The binding site on this endonuclease posed a mixed chemical problem. It combined an exposed strand edge, nonpolar side chains on neighboring strands and helices, and scattered charges of both signs. A binder had to bury the nonpolar surface while finding partners for the polar groups it covered.

The target had the sequence: MTAPRILGVAVASGRVGYVLLAGSTLKDWHVSYTASKSPAKAAELAQKWINQLEPDILVSEKVENAAKKSKRTKEIISAIARTAEHNYLLDVSVVRAHDYANKYEEASALAKQYPEIQAWLPKKRRFFDNEPRNTVLFEALSFADSVRRGGTVGLASMMG

The starting design was a 64-residue minibinder: SRIVIYMSDKGVSVDLSEIINQLPKEYKDAVLAAKDRQELAYFLALGLAKVIEQKRRKRLGIKQ

Structure prediction before any mutation:
Amino acid sequence: MTAPRILGVAVASGRVGYVLLAGSTLKDWHVSYTASKSPAKAAELAQKWINQLEPDILVSEKVENAAKKSKRTKEIISAIARTAEHNYLLDVSVVRAHDYANKYEEASALAKQYPEIQAWLPKKRRFFDNEPRNTVLFEALSFADSVRRGGTVGLASMMG
Amino acid sequence: SRIVIYMSDKGVSVDLSEIINQLPKEYKDAVLAAKDRQELAYFLALGLAKVIEQKRRKRLGIKQ
């Protein structure tokens, strides 16, 4: 009966971002620098997030297909996924296709769909030295959104 | 080899095989036998709801 709670997690160099979708509603989002320091720190913080947010589903990048991600980044993703499995979350892996010419355009589209996070959208190049901080949030949001669409209505309309 | 079903939208593909493998057997069988998108979506949605409830009960220490 309760709408599924989807925790999307993305890992980039030096940071981990998460978002929480409850049904179609964006409830929470955060960027952590601490969770990116080691697999052990990632697992520790992921456990805290799971306890606080009570998700049903973890969505993360499929490490086998993350060709552009470093070994360290892949280890951090894997540590978070193992933590979710230990907590009996439904574990979903996604594959990123690099069809977008501009990550800003992808993030902009998601911000229109989830206006709650609009203020976190990277501004038009004024803050390029800070822009990588929030890009990971929109990566996490794209993961959670793809599963939300797939888990409720969109699964039936693959390429519909 | 591997059984991977992808759904591509906005540059992200969901690996449905991992979800399907976590479903209770009757729903996994129904999904794999589905003849069209509507039947697939129906049994996948039912199976997801069931497995999420089962996992919630395990997290709370409640036996099925």
């Amino acid at each position: 009966m309760t709408a599924p709670r989807i925790l999307g997690v993305a890992v980039a160099s030096g940071r981990v971002g998460y978002v929480l979708l409850a049904g179609s509603t964006l409830k929470d989002w955060h960027v952590s620098y601490t969770a990116s320091k080691s697999p052990a720190k990632a697992a520790e913080l992921a456990q805290k997030w799971i306890n606080q947010l009570e998700p049903d589903i973890l969505v993360s990048e499929k490490v086998e297909n993350a060709a552009k991600k470093s070994k360290r980044t892949k280890e951090i993703i894997s540590a978070i996924a193992r933590t979710a499995e230990h907590n009996y979350l439904l574990d979903v892996s996604v594959v990123r296709a690099h069809d977008y010419a501009n990550k800003y355009e992808e993030a902009s589209a998601l911000a229109k769909q989830y206006p709650e996070i609009q203020a976190w959208l990277p501004k038009k190049r004024r803050f390029f030295d800070n822009e990588p901080r929030n890009t990971v949030l929109f990566e996490a949001l794209s993961f959670a959104d793809s599963v939300r669409r797939g888990g409720t209505v969109g699964l039936a309309s693959m390429m519909g | 080899s591997r059984i991977v079903i992808y759904m591509s939208d906005k540059g992200v593909s969901v690996d449905l095989s991992e979800i399907i493998n976590q479903l209770p057997k009757e729903y996994k069988d129904a999904v794999l036998a589905a003849k069209d998108r509507q039947e697939l979506a129906y049994f996948l949605a039912l199976g997801l709801a069931k497995v999420i409830e089962q996992k919630r009960r395990k997290r709370l220490g409640i036996k099925q």

Its second strand paired with the target's strand edge, while its first and third helices lay against the adjoining surface. All structures and effects on binding described here were computed, not measured. Each variant carried one replacement and was compared with the baseline, the best design up to that point.

The binder bearing Leu48 to Gln was predicted to underperform the baseline. Leu48, in the third helix, had only grazed the target's Leu90, yet the variant could not be placed on the target with confidence. So slight a contact did not explain the result, although a polar amide may have been ill suited to nonpolar surroundings.

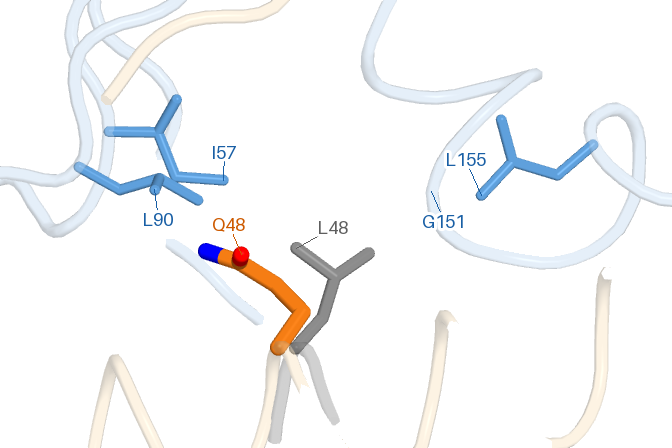
Leu48 to Gln, laid onto the earlier pose near target Ile57, Leu90 and Leu155, with the old side chain gray, the new one orange and target residues blue. Throughout, dashed lines are the polar contacts of just the one model drawn; the text counts only contacts that most of the models share.

Given Arg56 to Phe, predicted binding dropped sharply. This third-helix arginine had formed a salt bridge with the target's Asp56, and with phenylalanine the model found no reliable pose. An aromatic ring offers a carboxylate neither a positive charge nor a conventional hydrogen bond donor, which probably accounted for the loss.

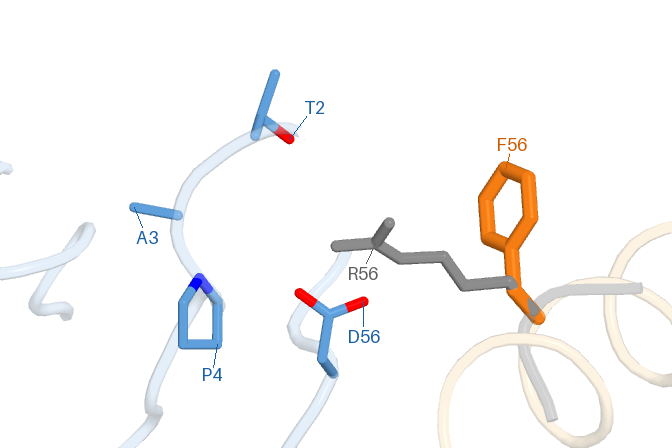
Arg56 to Phe beside target Thr2, Ala3, Pro4 and Asp56.

Bearing Glu18 to Asp, the binder was expected to bind with about the same strength. Glu18, in the first helix, had formed a salt bridge with the target's Lys62, which the shorter aspartate scarcely reached. The ion pair apparently contributed little, as is common where water competes for both charges. Glu18 was retained.

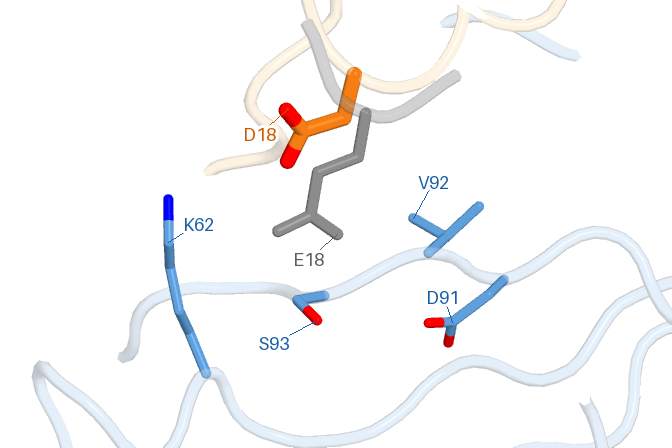
Glu18 to Asp near target Lys62, Asp91, Val92 and Ser93.

Modelled engagement of the target intensified with Lys10 to Arg. In the loop before the second strand, Lys10 had paired with the target's Asp145 while lying near the like charge of its Arg149. Arginine kept both relationships and added a hydrogen bond to the target's Gln113, plausibly because its broad guanidinium group can serve several acceptors at once.

Elsewhere, the binder's Asp15 settled against the target's Ser93. The binder's Glu18 gave up its bridge to target Lys62, moving against Val92 and close to the like-charged Asp91. This variant became the baseline.

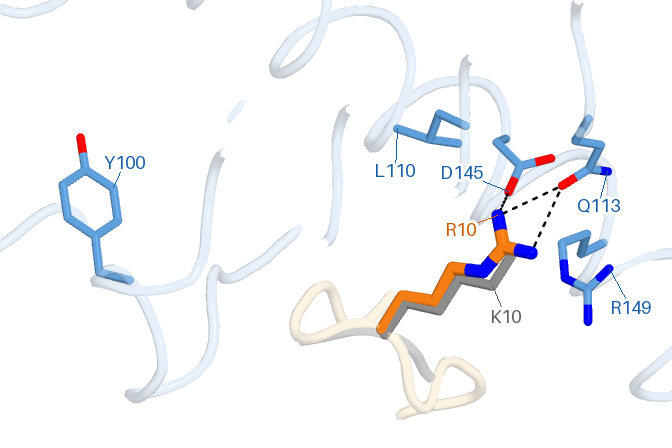
Lys10 to Arg among target Gln113, Asp145 and Arg149.

Against the target, the Arg56 to Leu variant was predicted to perform far worse than the baseline. In the baseline, Arg56 both bridged to the target's Asp56 and hydrogen bonded to its Thr2 and to the backbone of Thr2 and Ala3. Leucine held no steady contact, the pose shifted, and the binder's Arg10 lost its partners. As with phenylalanine, a nonpolar side chain seemed unable to serve this cluster of acceptors.

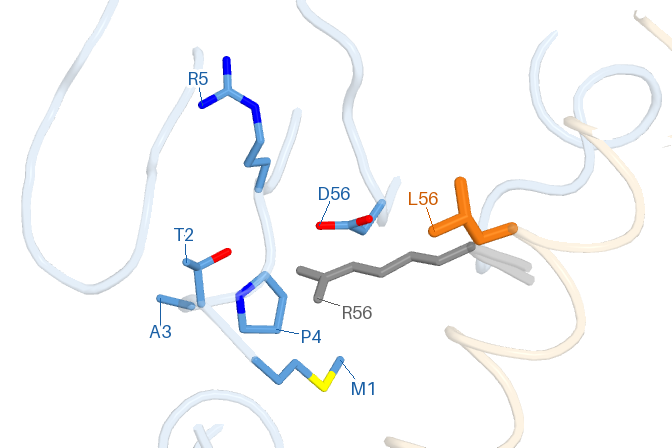
Arg56 to Leu beside the target's N-terminal residues and Asp56.

The Ile52 to Thr variant was expected to bind far less tightly than the baseline. From the third helix, Ile52 had packed against the target's Met1, Asp56 and Ile57, whereas threonine touched only Asp56. The binder shifted, and its Asp15 lost both a salt bridge to target Lys62 and backbone pairing with Ser93. Threonine preserved the branched shape but was probably too small and polar to fill the space.

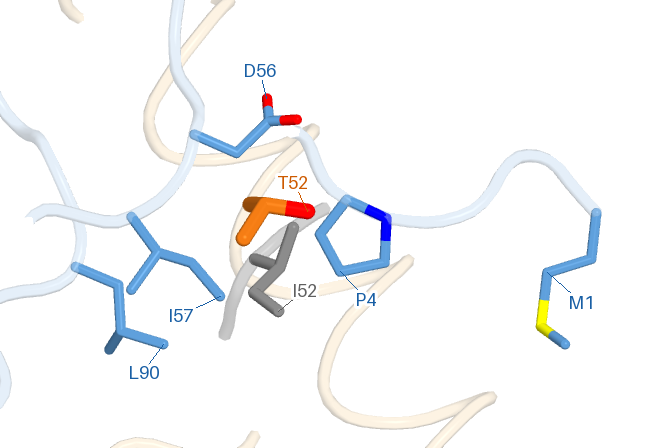
Ile52 to Thr among target Met1, Pro4, Asp56, Ile57 and Leu90.

The binder bearing Arg59 to Glu fell far below the baseline in the predictions. Arg59, further along the third helix, had bridged to the target's Asp56, lain against Asn87, Tyr88 and Leu89, and donated a hydrogen bond to the Tyr88 backbone. The variant had no dependable pose. Reversing the charge presumably turned attraction to that aspartate into repulsion, besides removing the donor.

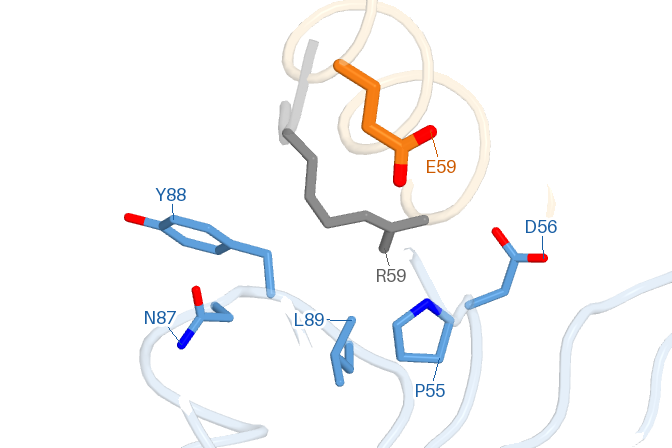
Arg59 to Glu near target Asp56, Asn87, Tyr88 and Leu89.

With Val12 to Phe, computed binding dropped steeply. Val12, on the pairing strand, had rested against the target's Val94 and Ser146. Phenylalanine left Val94 and reached Arg96, Ser142 and Phe143 while keeping Ser146, but the binder's Asp15 and Glu18 lost contacts with target Val92 and Ser93. The larger ring may have pried the strands out of their close fit, so touching more residues brought no benefit.

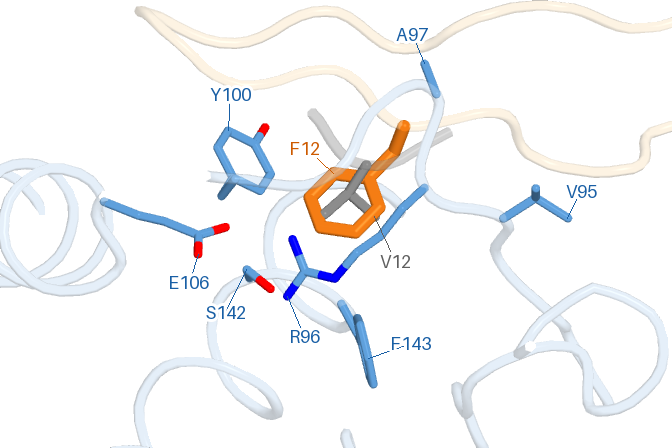
Val12 to Phe near target Arg96, Ser142 and Phe143.

Bearing Ser13 to Gln, the binder was predicted to bind less strongly. Both residues made the same backbone hydrogen bonding with the target's Val95, so the local contact did not explain the decline. Small losses appeared elsewhere, including the packing of binder Asp15 on target Ser93 and of binder Gln22 on target Asp91, hinting that the longer side chain disturbed the seating of the binder.

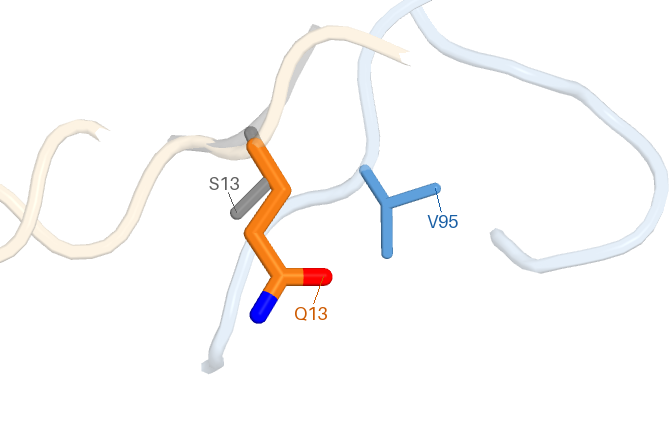
Ser13 to Gln opposite target Val95.

Predicted engagement by the Ile52 to Glu variant waned markedly. Where isoleucine had fitted against the target's Met1, Asp56 and Ile57, glutamate left the binder without a trustworthy pose. Burying a carboxylate is costly, and more so beside an aspartate. Together with the threonine result, this suggested that the position needed nonpolar bulk.

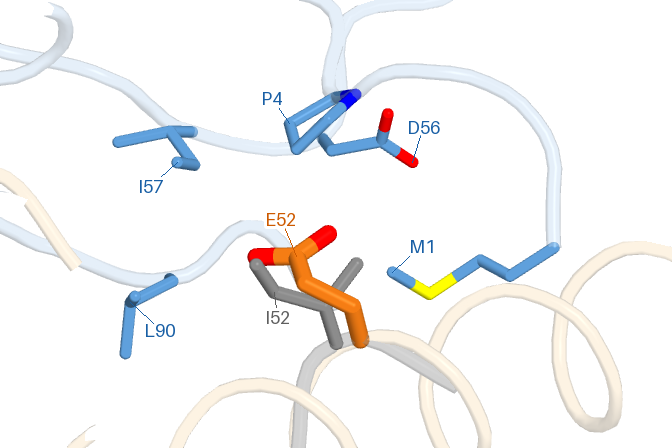
Ile52 to Glu, laid onto the earlier pose among target Met1, Asp56 and Ile57.

The Tyr42 to Trp variant performed on par with the baseline in the model. Neither aromatic residue at this third-helix position kept a steady contact with the target, so the larger ring evidently had little to gain. The binder's Asp15 lost its packing on target Ser93 without apparent cost, a reason not to read much into that contact alone. Tyr42 was retained.

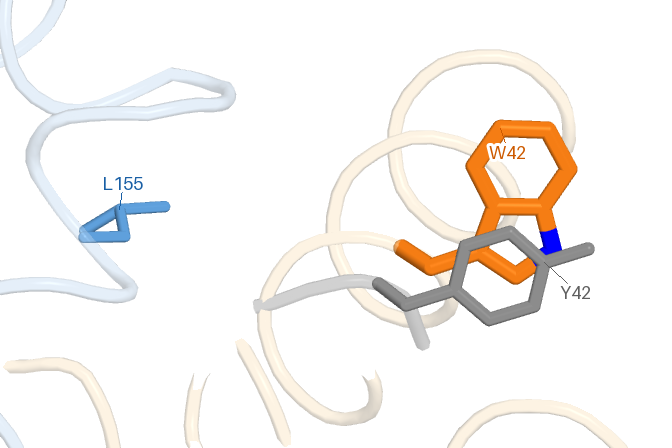
Tyr42 to Trp, shown with target Leu155.

The Arg59 to Tyr variant was expected to bind less tightly than the baseline. Tyrosine gave up the bridge to the target's Asp56 and the contacts with Tyr88 and Leu89. In a shifted pose it packed on target Ile50 and Asn87 and hydrogen bonded to Asn51, while the binder's Arg10 lost its partners. The penalty was smaller than with glutamate, consistent with removal of a useful charge costing less than its reversal.

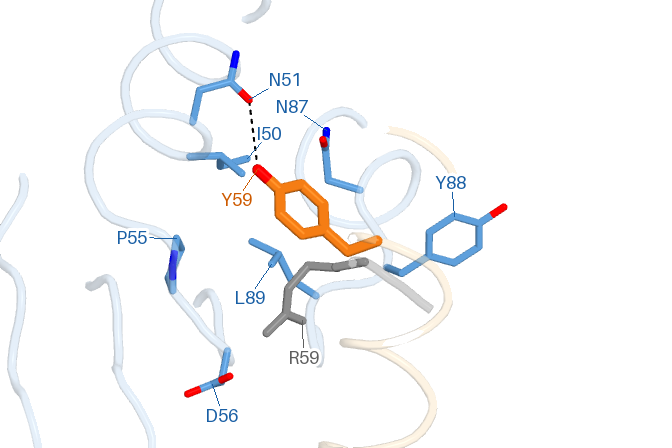
Arg59 to Tyr near target Ile50, Asn51, Asp56 and Asn87.

The binder bearing Ala49 to Val was predicted to outperform the baseline. Ala49, in the third helix, had just brushed the target's Met1. Valine packed against both Met1 and Ala156, and the neighboring binder residue Leu48 gained contact with target Thr152. The two added methyl groups appeared to fill a small nonpolar gap without crowding it. This variant, which also carried Arg10, became the baseline.

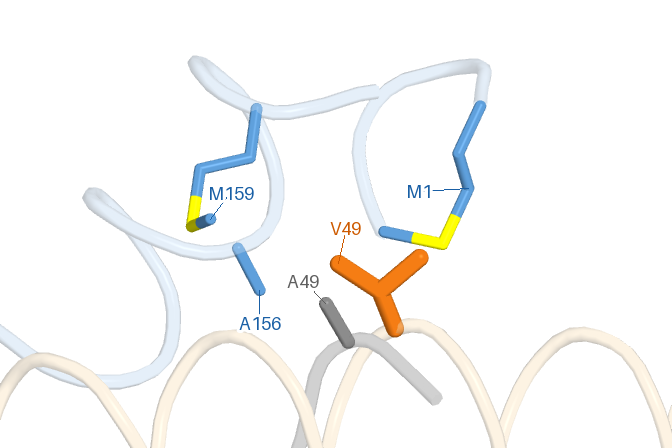
Ala49 to Val among target Met1, Ala156 and Met159.

Given Lys55 to Leu, modelled binding fell sharply. Lys55, in the third helix, had lain along the target's Tyr88, Leu89 and Leu90 without forming a salt bridge. Leucine kept Tyr88 and Leu90 but lost Leu89, and the binder's Gln22 came away from target Asp91. Lysine's long, flexible chain may have followed this surface better than a branched one, though these modest changes did not fully explain so large a decline.

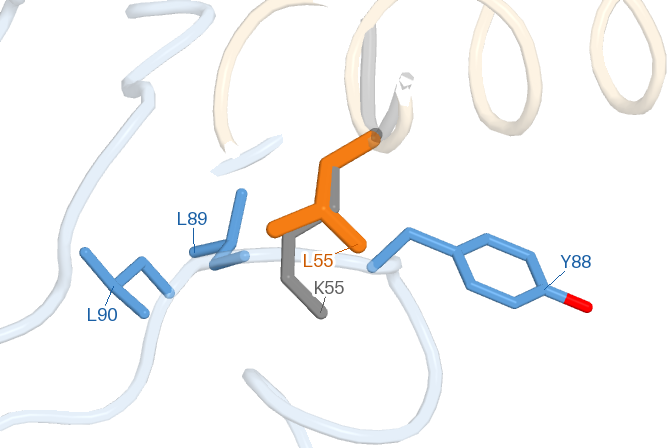
Lys55 to Leu against target Tyr88, Leu89 and Leu90.

Bearing Arg56 to Lys, the binder was computed to bind less strongly. Despite its charge, lysine maintained neither the bridge to the target's Asp56 nor the hydrogen bonds to Thr2, and the binder's Leu48 and Ile52 each lost a packing contact. It fared less badly than phenylalanine or leucine had, suggesting that charge helped but that arginine's reach and spread of donors also mattered.

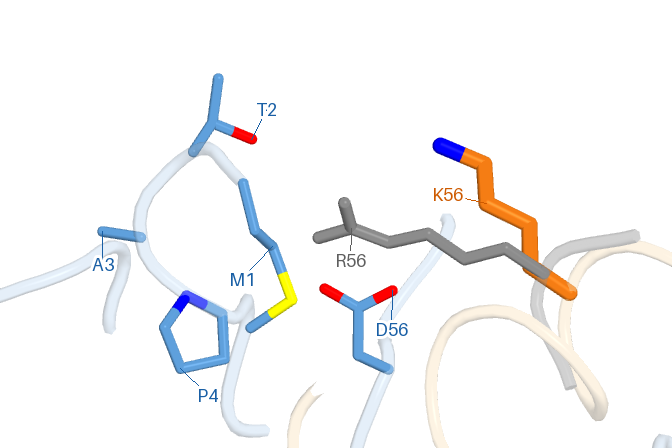
Arg56 to Lys beside target Thr2, Ala3 and Asp56.

Predicted engagement by the Ala45 to Gln variant persisted essentially unchanged. Both side chains packed from the third helix against the target's Leu155, although binder Leu48 lost its contact with target Thr152 in the variant. The position seemed to have room for a longer, polar residue without profiting from it, and Ala45 was retained.

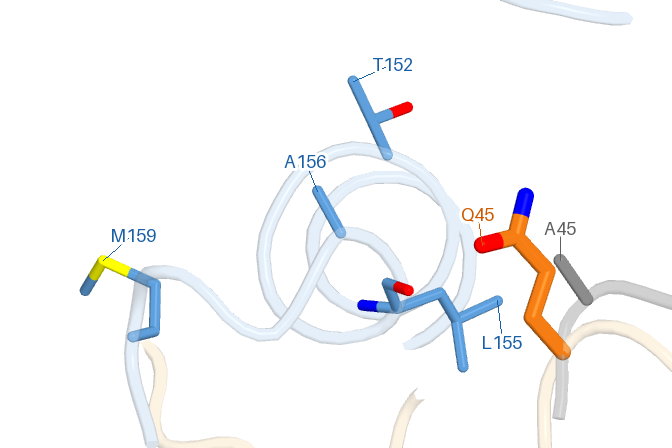
Ala45 to Gln near target Thr152, Leu155, Ala156 and Met159.

The best design overall combined Lys10 to Arg with Ala49 to Val. It was predicted to bind far better than the starting design, with a confidently modelled interface.

Its sequence was: SRIVIYMSDRGVSVDLSEIINQLPKEYKDAVLAAKDRQELAYFLALGLVKVIEQKRRKRLGIKQ

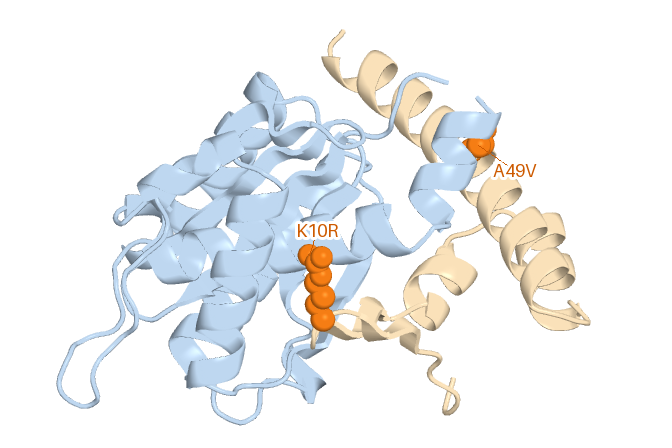
The final complex, with the target pale blue, the binder pale orange and the side chains that differ from the start as orange spheres.

The predictions favored a binder that paired its backbone with the target's Ser93, Val95 and Ala97, using a compact valine at binder position 12 and serine at 13. At position 10 they favored arginine, bridging to target Asp145, although its hydrogen bond to Gln113 did not persist in the final model. On the third helix they favored nonpolar Leu48, Val49 and Ile52 against the surface formed by target Met1, Pro4, Thr152, Val153 and Ala156. Beyond these, they favored the long chain of Lys55 along target Tyr88 to Leu90, and arginines at both 56 and 59 to share the target's Asp56 and bond to nearby backbone.

Binder positions 18, 42 and 45 tolerated the replacements tried. The changes to avoid, by the same predictions, were polar residues at 48 or 52, added bulk at 12 or 13, leucine at 55, and loss of either arginine facing the target's Asp56, even to lysine at position 56.